Side-chain swaps in a minibinder against a Rhodocyclales DUF4936 protein

An arginine stands on a short loop between helical stretches of the target, with a histidine beside it and an aspartate a few residues along. It marks the binding site on the DUF4936 domain-containing protein from Rhodocyclales, and the sequence used here may be one domain of that protein. The binder is an 84-residue minibinder. None of these designs has been made or assayed, so all structures and effects on binding are predictions.

Target sequence: MAISETGRIHYFIYYRIRAGVDRDDAHANVRAMQAAIAARTRVAGRLMERRGDDATWMEIYESVADPAAFEATLNAETEAHRLADLIEPGSARHLERFVECA

Starting binder sequence: GRKERLRKEFRKEVKDYIAKGVKAAEEAGQEEAKKKLEEISKKVSGTEFRTQEDIDKILELAKNFPKLRAFIRIKALLLFEKLQ

Backbone model:
Amino acid sequence: MAISETGRIHYFIYYRIRAGVDRDDAHANVRAMQAAIAARTRVAGRLMERRGDDATWMEIYESVADPAAFEATLNAETEAHRLADLIEPGSARHLERFVECA
Amino acid sequence: GRKERLRKEFRKEVKDYIAKGVKAAEEAGQEEAKKKLEEISKKVSGTEFRTQEDIDKILELAKNFPKLRAFIRIKALLLFEKLQ
Repeated sequence: MAISETGRIHYFIYYRIRAGVDRDDAHANVRAMQAAIAARTRVAGRLMERRGDDATWMEIYESVADPAAFEATLNAETEAHRLADLIEPGSARHLERFVECA
Repeated sequence: GRKERLRKEFRKEVKDYIAKGVKAAEEAGQEEAKKKLEEISKKVSGTEFRTQEDIDKILELAKNFPKLRAFIRIKALLLFEKLQ
């Protein structure tokens, strides 16, 4: 029997990749950031692309028990890895926070 | 002027990224990786970055550091766009 903690936060972060950036380079950069986040928080990230639109990516971080500490690390590593340079000009890196339904 | 300021900013950003790798290598006891990253950082400091050839020389030194190579290529693209 698996017990789900409904108070834990699941993060879904999505954006469009800047034209002209090599997609393998962008992938390596995001994965380097995610590795750094995992090393500091023990939260392994996933990286997905939208089916049919490979310029739209989603980072996923699941089951976060301490949102304040996690978000501080996420913000620091996002800046350190210059994620803004990867993102299509005029668009944003969108962040959504979800909890498991009760 | 402006172009040299952009090149100085590029060097600083790459060196800052390398410094994180040096710290990680040190904490992991990876002395050879640490020494190689320090070598790359020194080469970055001594390079003007006026042409793609300058970038390629750094990329060759960094051939065993795929994440660093990706970072450098992204920043170089942005640098040369701004220099145009």

The binder's fourth helix supplies most of the starting interface, lying across target residues R18, V21, D25, N29, A32, R82, D85 and L86. Its first helix meets target A80, H81 and R82. Every swap is in the binder, and each mutant is built from and compared with the parent, meaning the best design up to that point.

What happens with A70V/R73L, a pair of swaps in the fourth helix? The mutant is expected to be a weaker binder, and the parent stays. Binder A70 and R73 both rest against target D25 in the parent, and R73 forms a salt bridge with it. The mutant cannot be placed reliably on the target. Leucine has no charge to offer the aspartate, and the branched valine may crowd a spot that suits alanine, but either swap could be responsible.

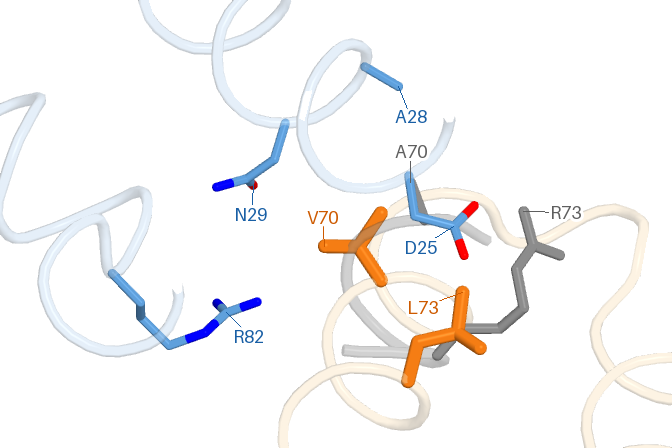
Binder swaps A70V/R73L near target D25, A28, N29 and R82, with old side chains in gray, new ones in orange and target residues in blue. These views use one predicted model apiece and draw its polar contacts as dashes; the text goes by what most predictions agree on, which may be fewer bonds.

How does K75R, in the same helix, compare? This swap is predicted to be highly advantageous and is carried forward. The lysine forms a salt bridge with target D85 while sitting close to the like charge of target R82. Arginine keeps the bridge and also packs against both residues, and elsewhere binder K20 gains a salt bridge to target E77. The broad, flat guanidinium group probably fits here better than the small tip of lysine, since it can lie against a neighbor while pairing with a carboxylate.

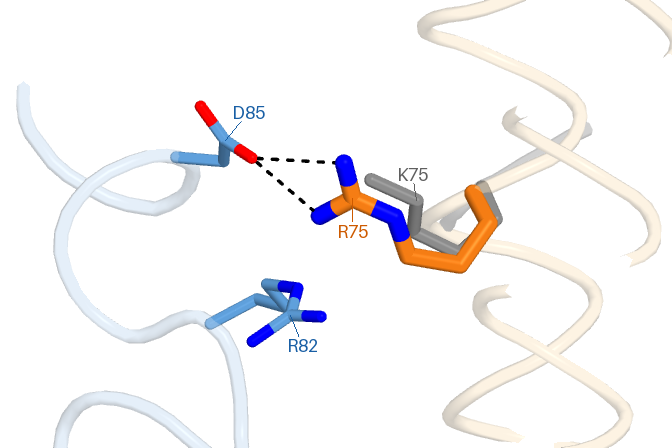
Binder swap K75R with target R82 and D85.

What does Y17T do in the first helix? It is predicted to be severely damaging. Binder Y17 lies against target H81 in the parent, whereas the threonine mutant has no dependable binding arrangement. A likely reason is that threonine is too short to reach the histidine and has no ring to lay against it.

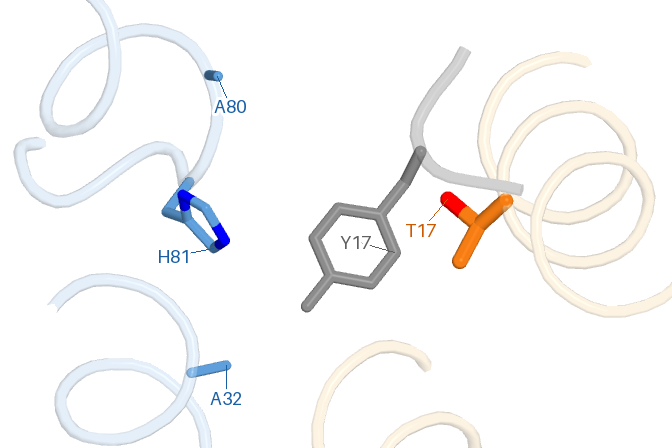
Binder swap Y17T with target A32, A80 and H81.

Does L77R, in the fourth helix, help or hurt? A weaker binder is expected. The parent's leucine covers G20 and V21 in a target loop. Arginine still touches G20 and adds a hydrogen bond to its backbone, but it gives up V21, and the salt bridge from binder E81 to target R18 also disappears. The new hydrogen bond apparently does not make up for the nonpolar contact with the valine.

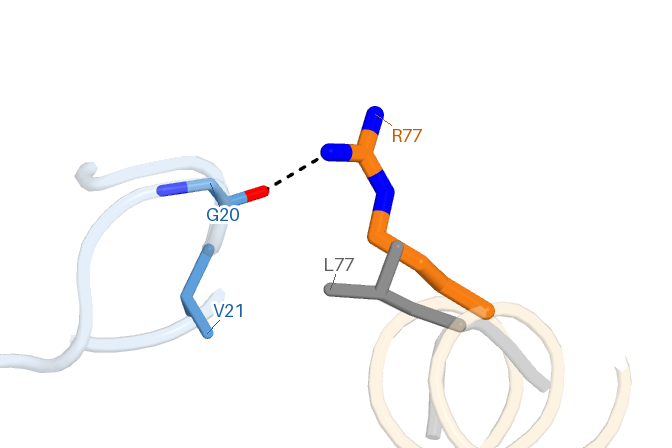
Binder swap L77R beside target G20 and V21.

What follows from T51S/I72F, which alters a loop and the fourth helix? The pair is predicted to be very damaging. Neither position keeps up a contact with the target before or after the swaps, so the contacts do not explain the result. The larger phenylalanine or the altered loop might disturb the binder's own fold, though that is conjecture.

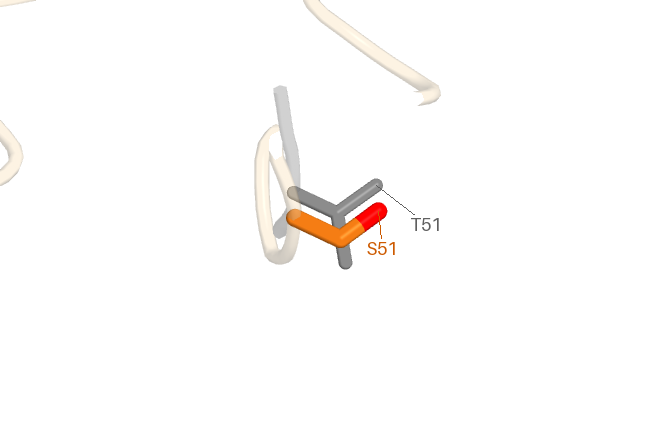
Binder swap T51S, with no target residue near enough to be drawn.

How does the design fare with F71N in the fourth helix? It is expected to be a much weaker binder. In the parent, the ring of F71 sits against target H81 and R82, and with asparagine there the complex is too uncertain to describe. Histidine and arginine both have flat faces that suit an aromatic partner, and a small polar amide probably cannot cover them in the same way.

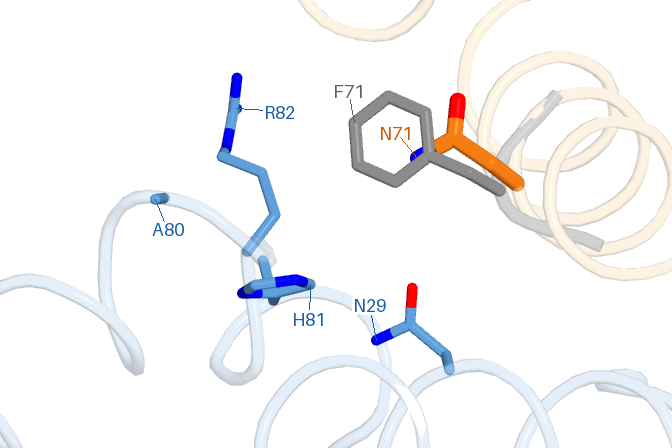
Binder swap F71N with target N29, A80, H81 and R82.

What is the effect of R73S/R75H, both in the fourth helix? These swaps are predicted to be heavily damaging. The parent pairs binder R73 with target D25 and binder R75 with target D85, and R75 also leans on target R82. The mutant finds no well-defined position on the target. Serine is short and neutral, and histidine is mostly uncharged near neutral pH, so both salt bridges are presumably lost, although their shares of the harm cannot be separated.

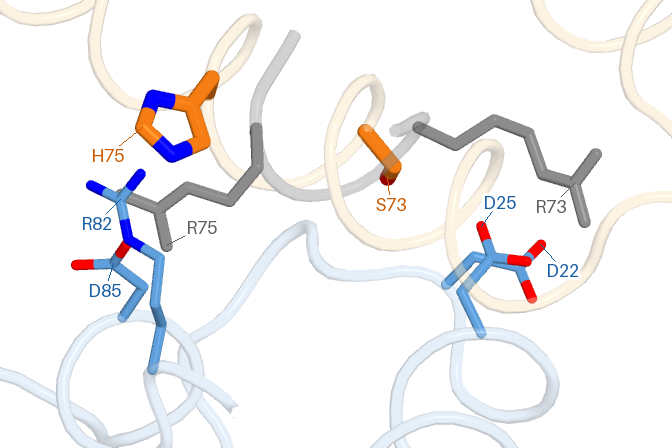
Binder swaps R73S/R75H with target D22, D25, R82 and D85.

Where does L78Y, farther along that helix, leave the design? A far weaker binder is expected. Binder L78 fits against target R18 and D85, a reminder that charged residues also have carbon stems for a nonpolar side chain to touch. No trustworthy placement emerges for the tyrosine mutant. Its long, rigid ring may be the wrong shape for the space that leucine fills.

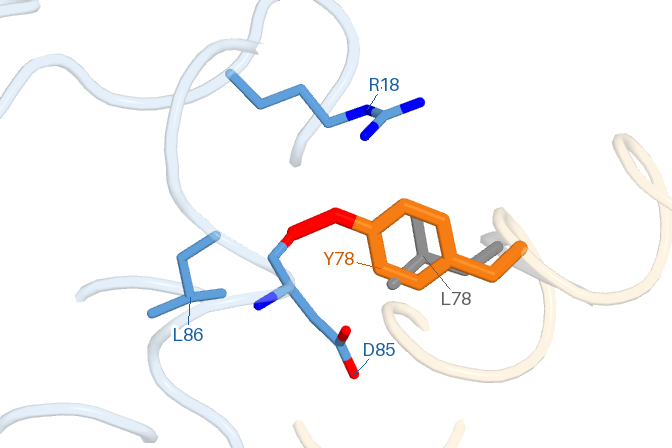
Binder swap L78Y with target R18, D85 and L86.

What about F71D, which puts an acid in the fourth helix? The swap is predicted to be strongly damaging. An aspartate might in principle pair with target R82, but no credible complex replaces the one in which F71 lies against target H81 and R82. Together with F71N, this suggests that the position needs a broad packing surface, for which a complementary charge is no substitute.

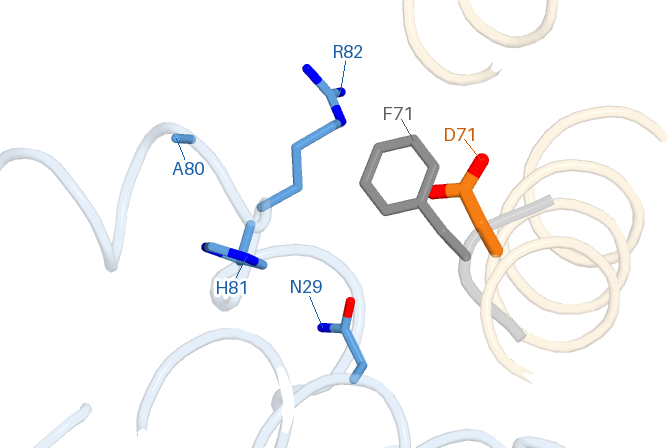
Binder swap F71D with target N29, A80, H81 and R82.

How does the fourth helix take L78R? This mutant is expected to be a much weaker binder. The parent's leucine touches target R18 and D85, while the mutant's position on the target is unresolved. Arginine could be drawn to D85, but it would also bring a positive charge close to R18. Since tyrosine fares badly here too, a compact nonpolar side chain seems the best fit.

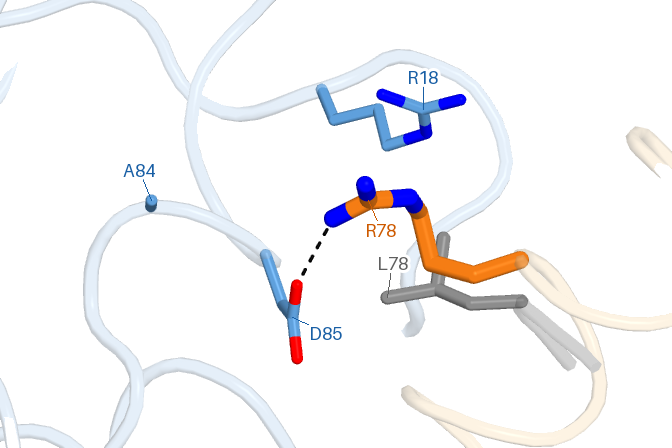
Binder swap L78R with target R18, A84 and D85.

What comes of L77A/E81V, near the binder's C-terminus? The combination is predicted to be very damaging. In the parent, L77 covers target G20 and V21, and E81 forms a salt bridge with target R18. Neither replacement stays in touch with the target, and binder R75 now sits close to the like charge of target R82. The result agrees with L77R in suggesting that leucine's contact with V21 matters, but it does not isolate either swap.

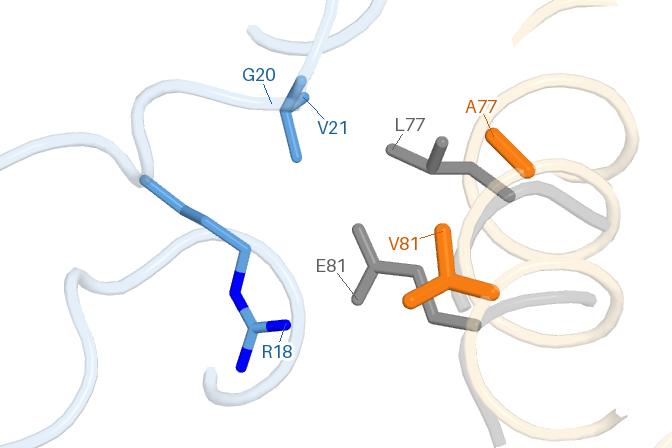
Binder swaps L77A/E81V with target R18, G20 and V21.

What does E13W/I74N do, with one swap in the first helix and one in the fourth? A far weaker binder is expected. The parent's E13 forms a salt bridge with target R82, and its I74 nestles among target V21, D25, N29 and L86. The mutant cannot be positioned with any confidence. Putting polar asparagine into that partly nonpolar hollow is a plausible cause, though the bulky tryptophan may also contribute.

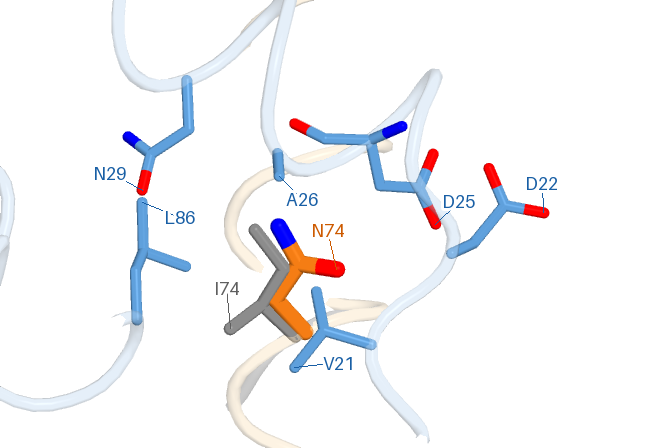
Binder swap I74N, laid onto the parent's pose, with target V21, D22, D25, A26, N29 and L86.

How does K20R, in the first helix, turn out? The mutant is expected to be a much stronger binder and becomes the parent, which now holds K20R and K75R. Lysine and arginine each form a salt bridge with target E77 and rest on target A80, so the contacts alone do not account for the gain. Arginine's longer reach and its ability to engage both carboxylate oxygens may give the same pairing a better geometry.

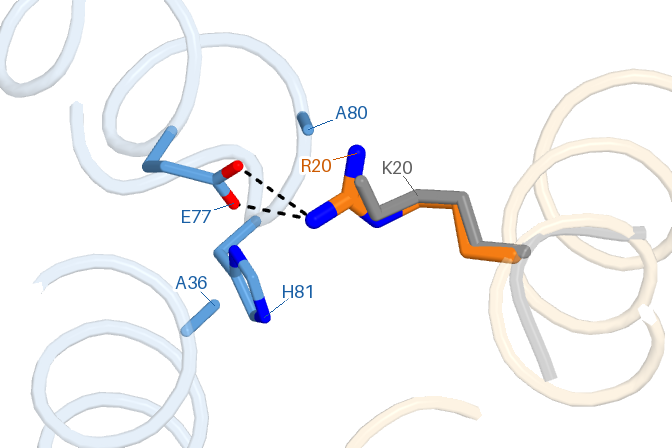
Binder swap K20R with target A36, E77, A80 and H81.

What results from K67I/F71L in the fourth helix? The pair is predicted to be highly damaging. Binder position 67 moves its contact from target A32 to A28, and position 71 leaves target H81 and R82 for N29. Binder E13 gains some packing against R82, but binder R75 loses its salt bridge to target D85. In line with the other swaps at 71, leucine may be unable to stand in for the ring, although K67I could share the blame.

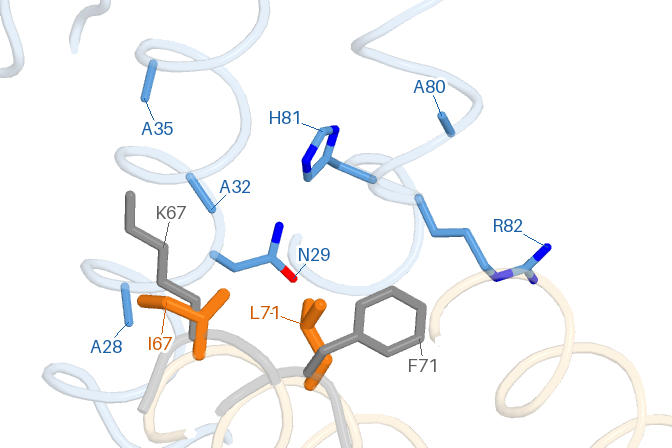
Binder swaps K67I/F71L with target residues including A28, N29, A32, H81 and R82.

Does E13I/K67A, spanning the first and fourth helices, help or hurt? It is predicted to be advantageous, and both swaps join the parent. Isoleucine at 13 trades the salt bridge with target R82 for packing against that residue, while alanine at 67 only grazes target A32, on which the lysine rests. Binder R75 stops packing against R82 and gains hydrogen bonds to target N29 and to the backbone of target H81 and R82. That rearrangement may underlie the gain, but it cannot be assigned to either swap alone.

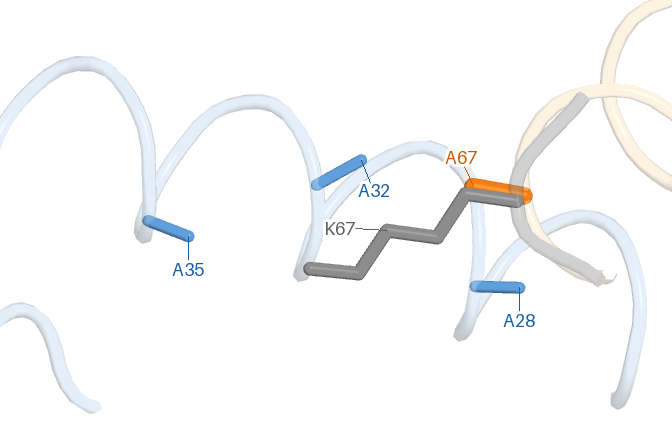
Binder swap K67A with target A28, A32 and A35.

What does E81D do near the end of the fourth helix? It is predicted to be tolerated, with about the same outcome as the parent, which is kept. Glutamate forms a salt bridge with target R18, whereas the shorter aspartate makes no lasting contact. The bridge therefore seems to contribute little, at least while the position stays acidic.

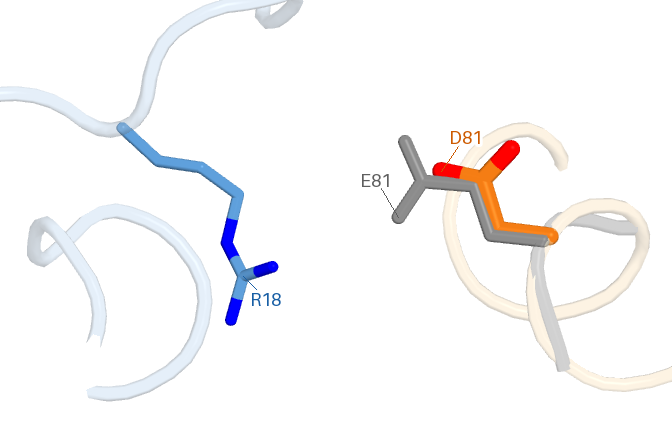
Binder swap E81D with target R18.

The best design overall carries E13I/K20R/K67A/K75R. It is expected to be a much stronger binder than the starting design, and its interface is modelled with confidence.

Final binder sequence: GRKERLRKEFRKIVKDYIARGVKAAEEAGQEEAKKKLEEISKKVSGTEFRTQEDIDKILELAKNFPALRAFIRIRALLLFEKLQ

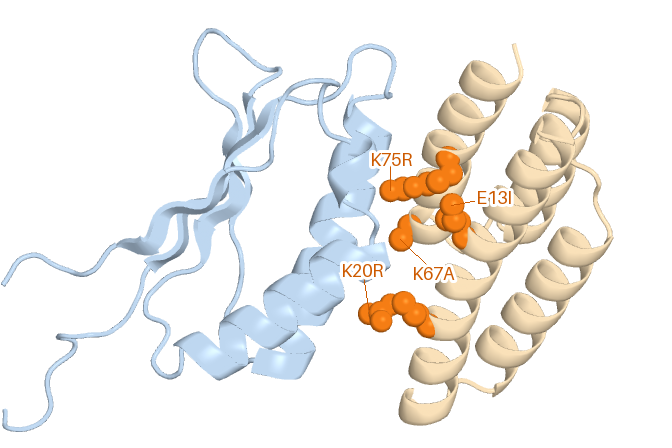
The whole final complex, with the target in pale blue, the binder in pale orange and the side chains that differ from the start as orange spheres.

Against this target, the predictions favor arginines facing the acidic residues of the site. The clearest cases are binder R20 with target E77 and binder R75 with target D85, where arginine far outperforms lysine. Binder R73 with target D25 fits the pattern, although it is only ever changed alongside another residue. The predictions also favor aromatic rings around target H81 and R82, with binder Y17 on the histidine and F71 on both.

Along the rest of the fourth helix, the favored side chains are aliphatic: L77 over target G20 and V21, L78 against target R18 and D85 and, on the evidence of a paired swap, I74 among target V21, D25, N29 and L86. Isoleucine at binder position 13 and alanine at 67 are favored together, and the salt bridges from binder positions 13 and 81 appear dispensable. The predictions argue against small polar residues at 17 or 71, arginine at 77 or 78, and tyrosine at 78. They also urge care with binder T51 and I72, where a joint change is costly even without a direct hold on the target.